A histidine in a surface loop stands out at this site, because five separate residues of the starting binder reach it. The target is 3-deoxy-manno-octulosonate cytidylyltransferase from Clostridia, an enzyme that activates the sugar Kdo for lipopolysaccharide synthesis. The binder is a nanobody. All structures and outcomes here come from computation, and none has been measured.

Target sequence: MKIIGVIPARYSSSRLPGKPLADIFGKPMIWRVYQQVSQVKSFDEIYVATDDDRIEAVCKQYHMPVLMTGRDTPNHIHRVVVSNSL
Starting nanobody: QVQLQESGGGLEQAGDSLRLSCAASGLTSNSRPTGWFRQAPGKEREFVAYITSIFGSTYYTNSVKGRFTISRDNAKNTVYLQMNSLKPEDTAVYYCARARNGRPLSSPNDDHYWGQGTQVTVSS

That histidine is the target's H63. In the starting design, F47, Y50, Y59 and S106 contact it, and the backbone of Y60 hydrogen-bonds to it. Elsewhere, R32 forms a salt bridge with the target's D44, while I54 and F55 cover the strand residues I4, E45, Y47 and L67. Each mutant below is compared with the working design, the best one so far.

What happens when CDR1 takes the double substitution N30S/P33R? N30 has no steady contact with the target, and P33 packs against the target's E45. The result is a predicted loss, so the working design stays. R33 still lies against E45, but no salt bridge forms, and F55 loses its backbone hydrogen bond to Y47. That lost bond may explain part of the drop, though the two substitutions aren't separated.

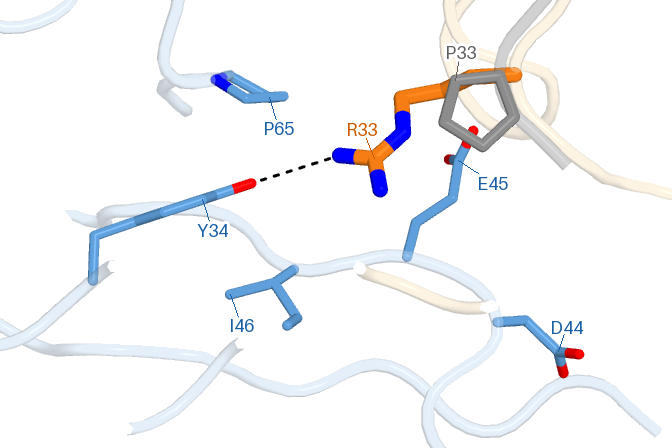
P33R in CDR1, with the old side chain in gray, the new one in orange and the target's Y34, D44, E45, I46 and P65 in blue. Throughout, dashed lines are the polar contacts of just the one model drawn; some don't hold up in repeat predictions, and the text doesn't count them.

Now take Y50T/G102E, one substitution in CDR2 and one in CDR3. Y50 packs on H63 and P65 and hydrogen-bonds to the backbone of H63, while G102 pairs backbone to backbone with the target's F43. How does the pair fare? It is predicted to destabilize the complex severely, and it is dropped. The model can't place this mutant with confidence, so there are no new contacts to interpret and no way to divide the blame.

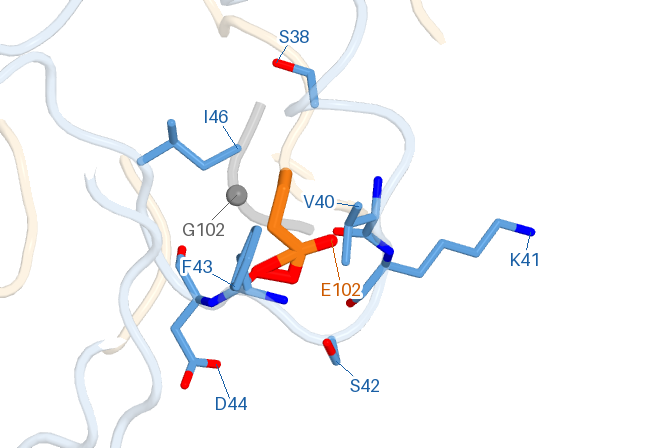
G102E in CDR3, near the target's S38, V40, K41, S42, F43, D44 and I46.

S31, in CDR1, packs on the target's K2 and hydrogen-bonds to it. Does S31I, which gives up that polar group, change the outcome? Hardly: the mutant is predicted to be level with the working design, which is kept. I31 packs on K2, D44 and E45, so broader contact probably makes up for the missing hydrogen bond.

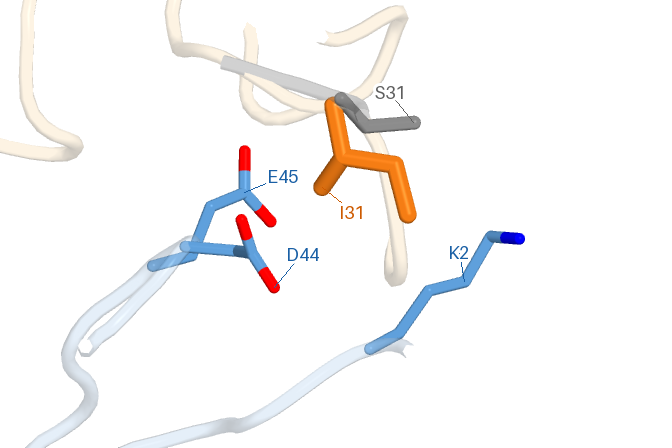
S31I in CDR1, beside the target's K2, D44 and E45.

What if G102 alone changes, as G102D? The glycine's contribution is its backbone pairing with F43. This mutant scores below the working design in the predictions and isn't carried forward. The position is no longer confidently placed, so the contacts can't show why. One plausible reason is repulsion between the new negative charge and the nearby D44.

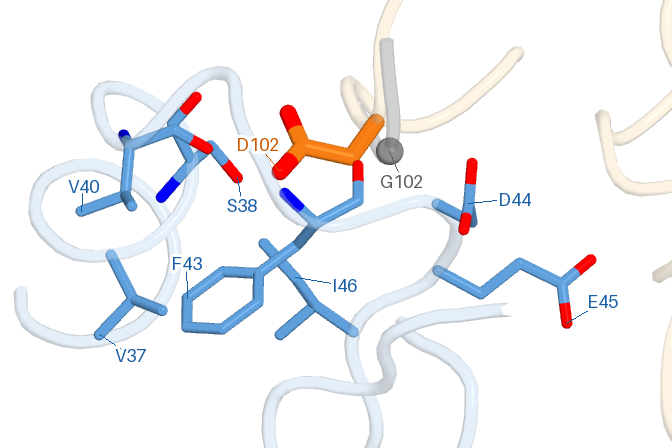
G102D in CDR3, with the target's V37, S38, V40, F43, D44, E45 and I46.

Consider S53A/P104I. S53, in CDR2, hydrogen-bonds to E45 through its backbone, and P104, in CDR3, packs on the target's Y34. Is the pair better or worse? It is a predicted gain, and it becomes the working design. A53 keeps the backbone bond, which never needed the serine side chain. I104 reaches H63 and M64 as well as Y34, so added nonpolar contact is a likely contributor, although the pair is never split.

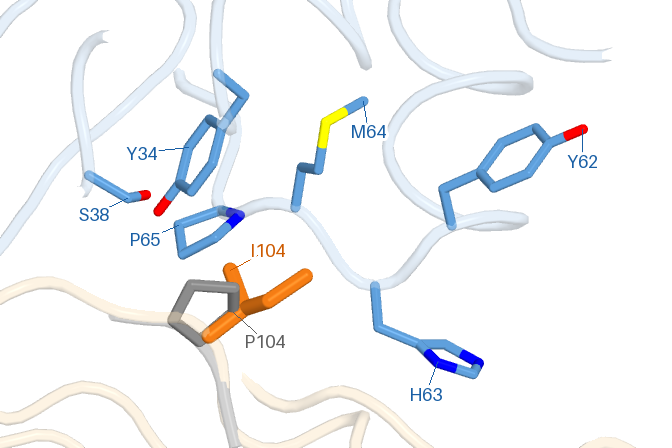
P104I in CDR3, with the target's Y34, S38, Y62, H63, M64 and P65.

Can position 102 accept G102P, given that the glycine pairs with F43 through its backbone? Predicted binding is essentially unchanged, and the working design stands. P102 loses the backbone pairing but packs on K41, F43 and I46. The uncharged ring's new contacts probably offset the lost bond.

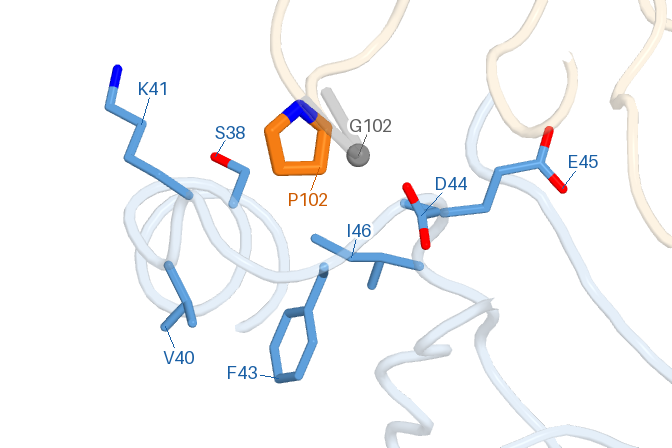
G102P in CDR3, with the target's S38, V40, K41, F43, D44, E45 and I46.

What does Y50T/I54V do within CDR2? Y50 contacts H63 and P65, and I54 packs on K2, I4, E45 and H78 while its backbone bonds to E45. The mutant is predicted to destabilize the complex, and it is set aside. V54 keeps most of its neighbors and the backbone bond, but T50 has no steady contact, and Y59 loses its hydrogen bond to the backbone of V66. The missing tyrosine ring is the likelier problem, though this pair can't prove it.

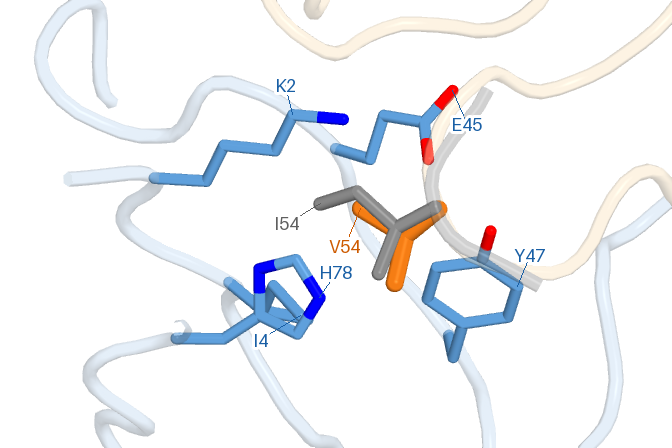
I54V in CDR2, with the target's K2, I4, E45, Y47 and H78.

Suppose Y50 becomes a branched nonpolar residue and its neighbor T52 does too: Y50V/T52I. Y50 serves H63 and P65, while T52 hydrogen-bonds to Y47 and packs on Y47 and P65. Where does this lead? To a large predicted loss, with the working design retained. No reliable placement emerges. Both substitutions remove hydrogen-bonding side chains, which may matter, but their separate effects remain unknown.

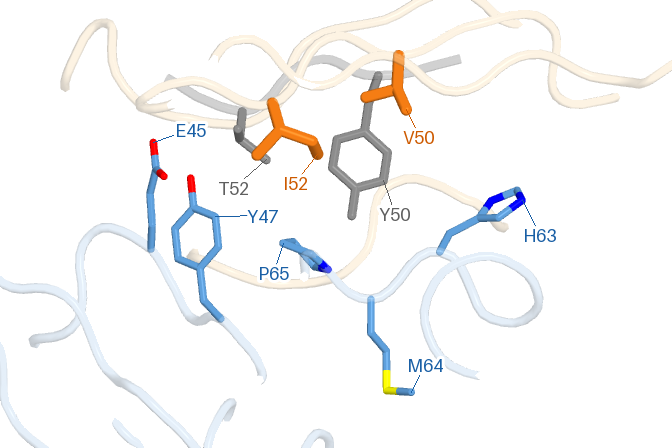
T52I and Y50V in CDR2, with the target's E45, Y47, H63, M64 and P65.

I54 sits among K2, I4, E45 and H78. Does it have to be nonpolar, or will I54R do? The predictions put this mutant on a par with the working design, which doesn't change. R54 keeps the backbone bond to E45 and packs on I4 and Y47, but no longer on K2 or H78. The nonpolar part of arginine's long side chain may be enough to hold the spot.

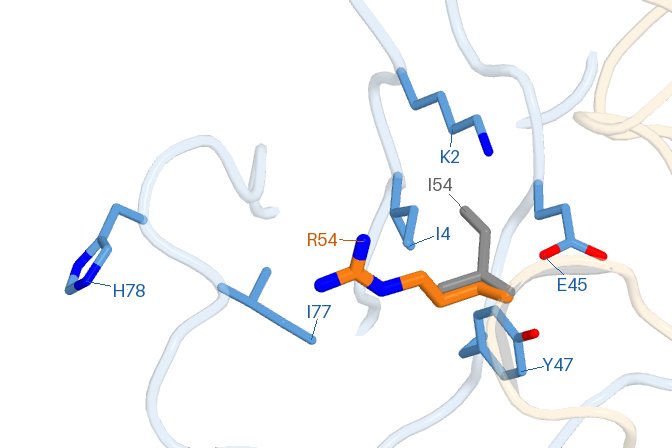
I54R in CDR2, with the target's K2, I4, E45, Y47, I77 and H78.

A53 touches the target only through its backbone bond to E45. Would A53K, which places a positive charge near that acid, help? It makes no clear predicted difference, and the working design is kept. The backbone bond survives, but the lysine side chain gains no steady partner, which fits the flat result.

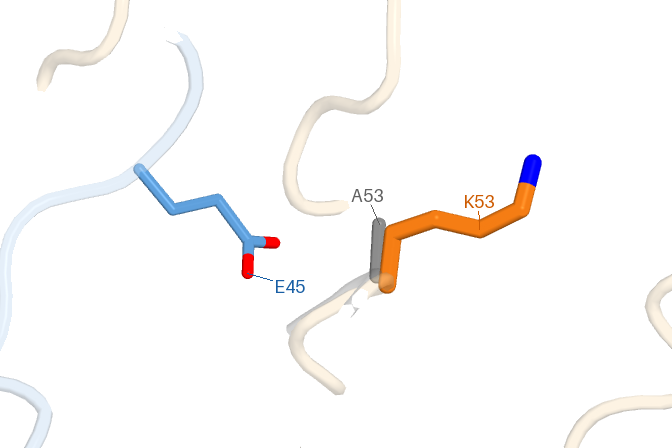
A53K in CDR2, beside the target's E45.

How about T52K/I54Y? T52 bonds to Y47 and packs on Y47 and P65, while I54 covers K2, I4, E45 and H78. This mutant scores far below the working design in the predictions and is rejected. Its pose is too uncertain to read. Since I54R is tolerated, bulk alone at 54 isn't an obvious culprit, but the pair doesn't settle which substitution does the harm.

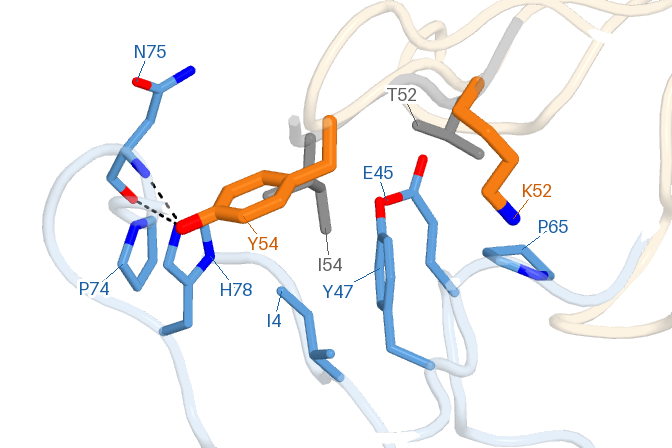
I54Y and T52K in CDR2, with the target's I4, E45, Y47, P65, P74, N75 and H78.

S106, in CDR3, packs on H63. What follows from S106T, which adds one methyl group? Nothing decisive: predicted binding stays about where it was, as does the working design. T106 still packs on H63, while Y50 loses its packing there and F55 loses P74. The similar size and polarity of the two side chains fit a neutral result.

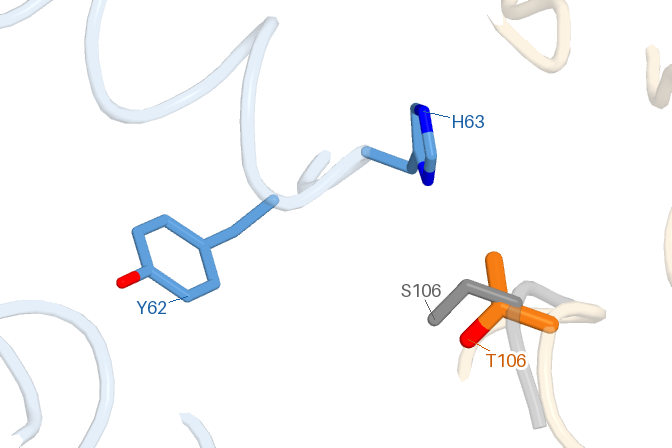
S106T in CDR3, with the target's Y62 and H63.

S57, near the end of CDR2, only grazes Y47 and V66. What does S57L do? It is predicted to stabilize the complex, and this single substitution joins the working design. L57 packs on Y47, P65, V66 and L67. A nonpolar side chain suits this largely nonpolar patch, and that probably outweighs the packing Y50 loses on H63 and Y59 loses on M64.

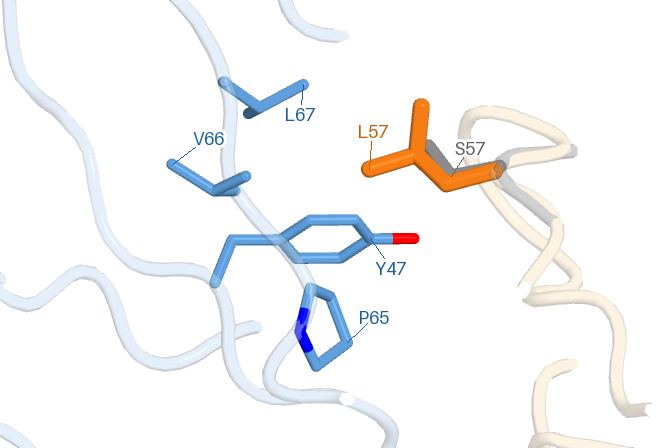
S57L in CDR2, with the target's Y47, P65, V66 and L67.

In CDR1, S31 now packs on K2 and D44, and R32 holds its salt bridge with D44. Does S31A/R32K disturb them? Not noticeably; the mutant is predicted to match the working design and isn't adopted. A31 keeps only D44, while K32 preserves the salt bridge. Keeping the positive charge is probably what matters most here.

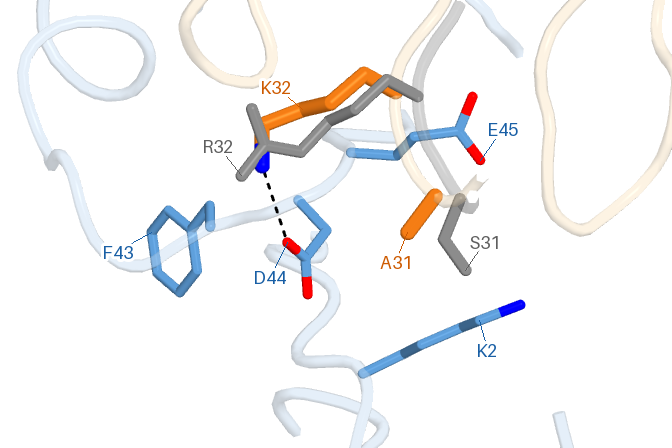
R32K and S31A in CDR1, with the target's K2, F43, D44 and E45.

N101 packs on K41, and S106 on H63. What becomes of N101G/S106T? Again there is no clear predicted change, and the working design holds. G101 merely brushes F43 and D44, T106 stays on H63, and I104 loses its packing on H63. Apparently N101's contact with K41 adds little.

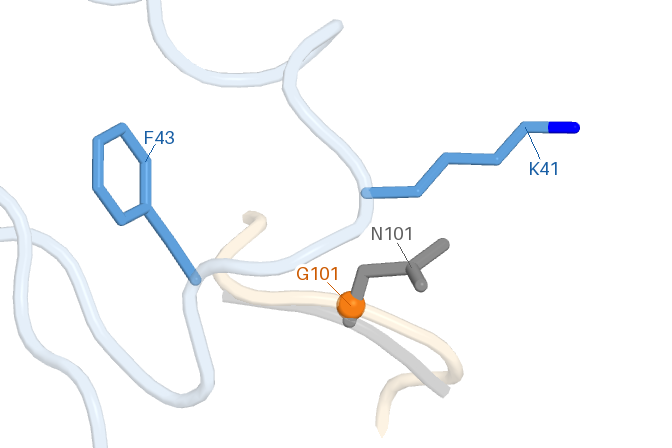
N101G in CDR3, with the target's K41 and F43.

Next comes S31G/S106R. S31 packs on K2 and D44, and S106 on H63. Does this pair hold up? No, it is a predicted loss, and the working design remains. G31 makes only marginal contact, R106 still packs on H63, and I104 loses both H63 and M64. The larger, charged arginine may displace I104, but the two substitutions aren't tested apart.

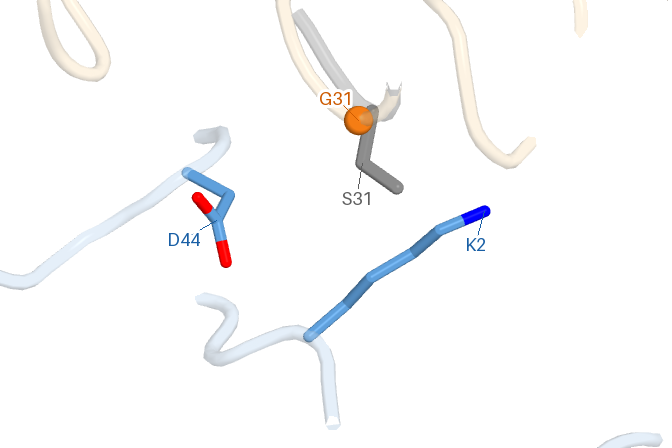
S31G in CDR1, with the target's K2 and D44.

What of R32K/H112D? R32 forms the salt bridge with D44, and H112, in CDR3, has no steady contact with the target. The mutant scores above the working design in the predictions and replaces it. K32 keeps the salt bridge and D112 still touches nothing, yet Y59 gains a hydrogen bond to the backbone of M64, G102 one with the backbone of D44, and S106 one to H63. The contacts don't show how the substitutions bring this about, and H112D is never tested alone.

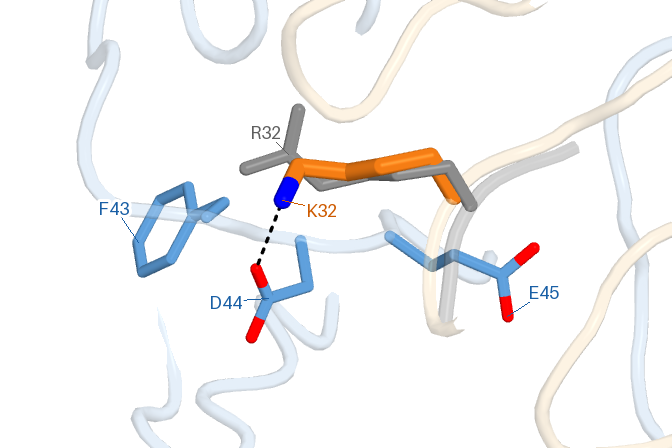
R32K in CDR1, with the target's F43, D44 and E45.

Finally, G102R/R103W: G102 pairs with the backbone of F43 and D44, while R103 barely meets Y34 and S38. Does a large aromatic ring pay off here? The mutant is predicted to destabilize the complex, and the working design is unchanged. W103 packs widely, on S38, K41, F43, E45 and I46, but R102 has no steady contact, K32 loses its salt bridge with D44, and P33 leaves E45. The new contacts probably cost more than they bring.

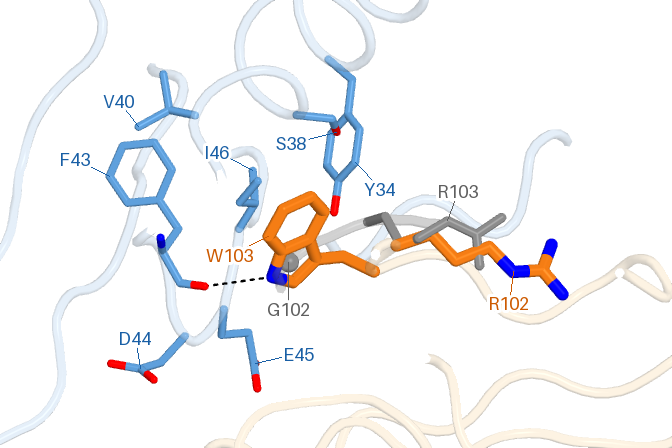
R103W and G102R in CDR3, with the target's Y34, S38, V40, F43, D44, E45 and I46.

The best design therefore carries R32K, S53A, S57L, P104I and H112D, and it is predicted to be far better than the start.

Final nanobody: QVQLQESGGGLEQAGDSLRLSCAASGLTSNSKPTGWFRQAPGKEREFVAYITAIFGLTYYTNSVKGRFTISRDNAKNTVYLQMNSLKPEDTAVYYCARARNGRILSSPNDDDYWGQGTQVTVSS

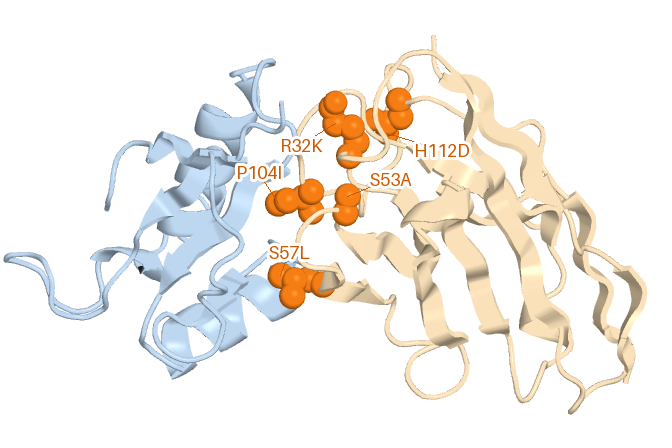
The whole final complex, with the target in pale blue, the binder in pale orange and the side chains that differ from the start as orange spheres.

What does this target want from a binder? The predictions favor a positive charge at 32 to meet D44, with lysine or arginine both able to do it. They favor nonpolar side chains at 57, over Y47, P65, V66 and L67, and probably at 104, over Y34, H63 and M64. Tyrosine at 50 and threonine at 52 look worth keeping, since every mutant that changes either one loses, though always alongside another substitution. F55 and Y59 contribute many contacts but are never varied. At 53 the backbone does the work, so the side chain is fairly free, and 54 accepts arginine as well as isoleucine. Position 31 is tolerant, and 106 suits a small polar residue. At 102, glycine or proline is the safer choice: aspartate loses on its own, and glutamate and arginine lose in pairs. Above all, the predictions advise against giving up the D44 salt bridge or the backbone pairing at F43 merely to add bulk.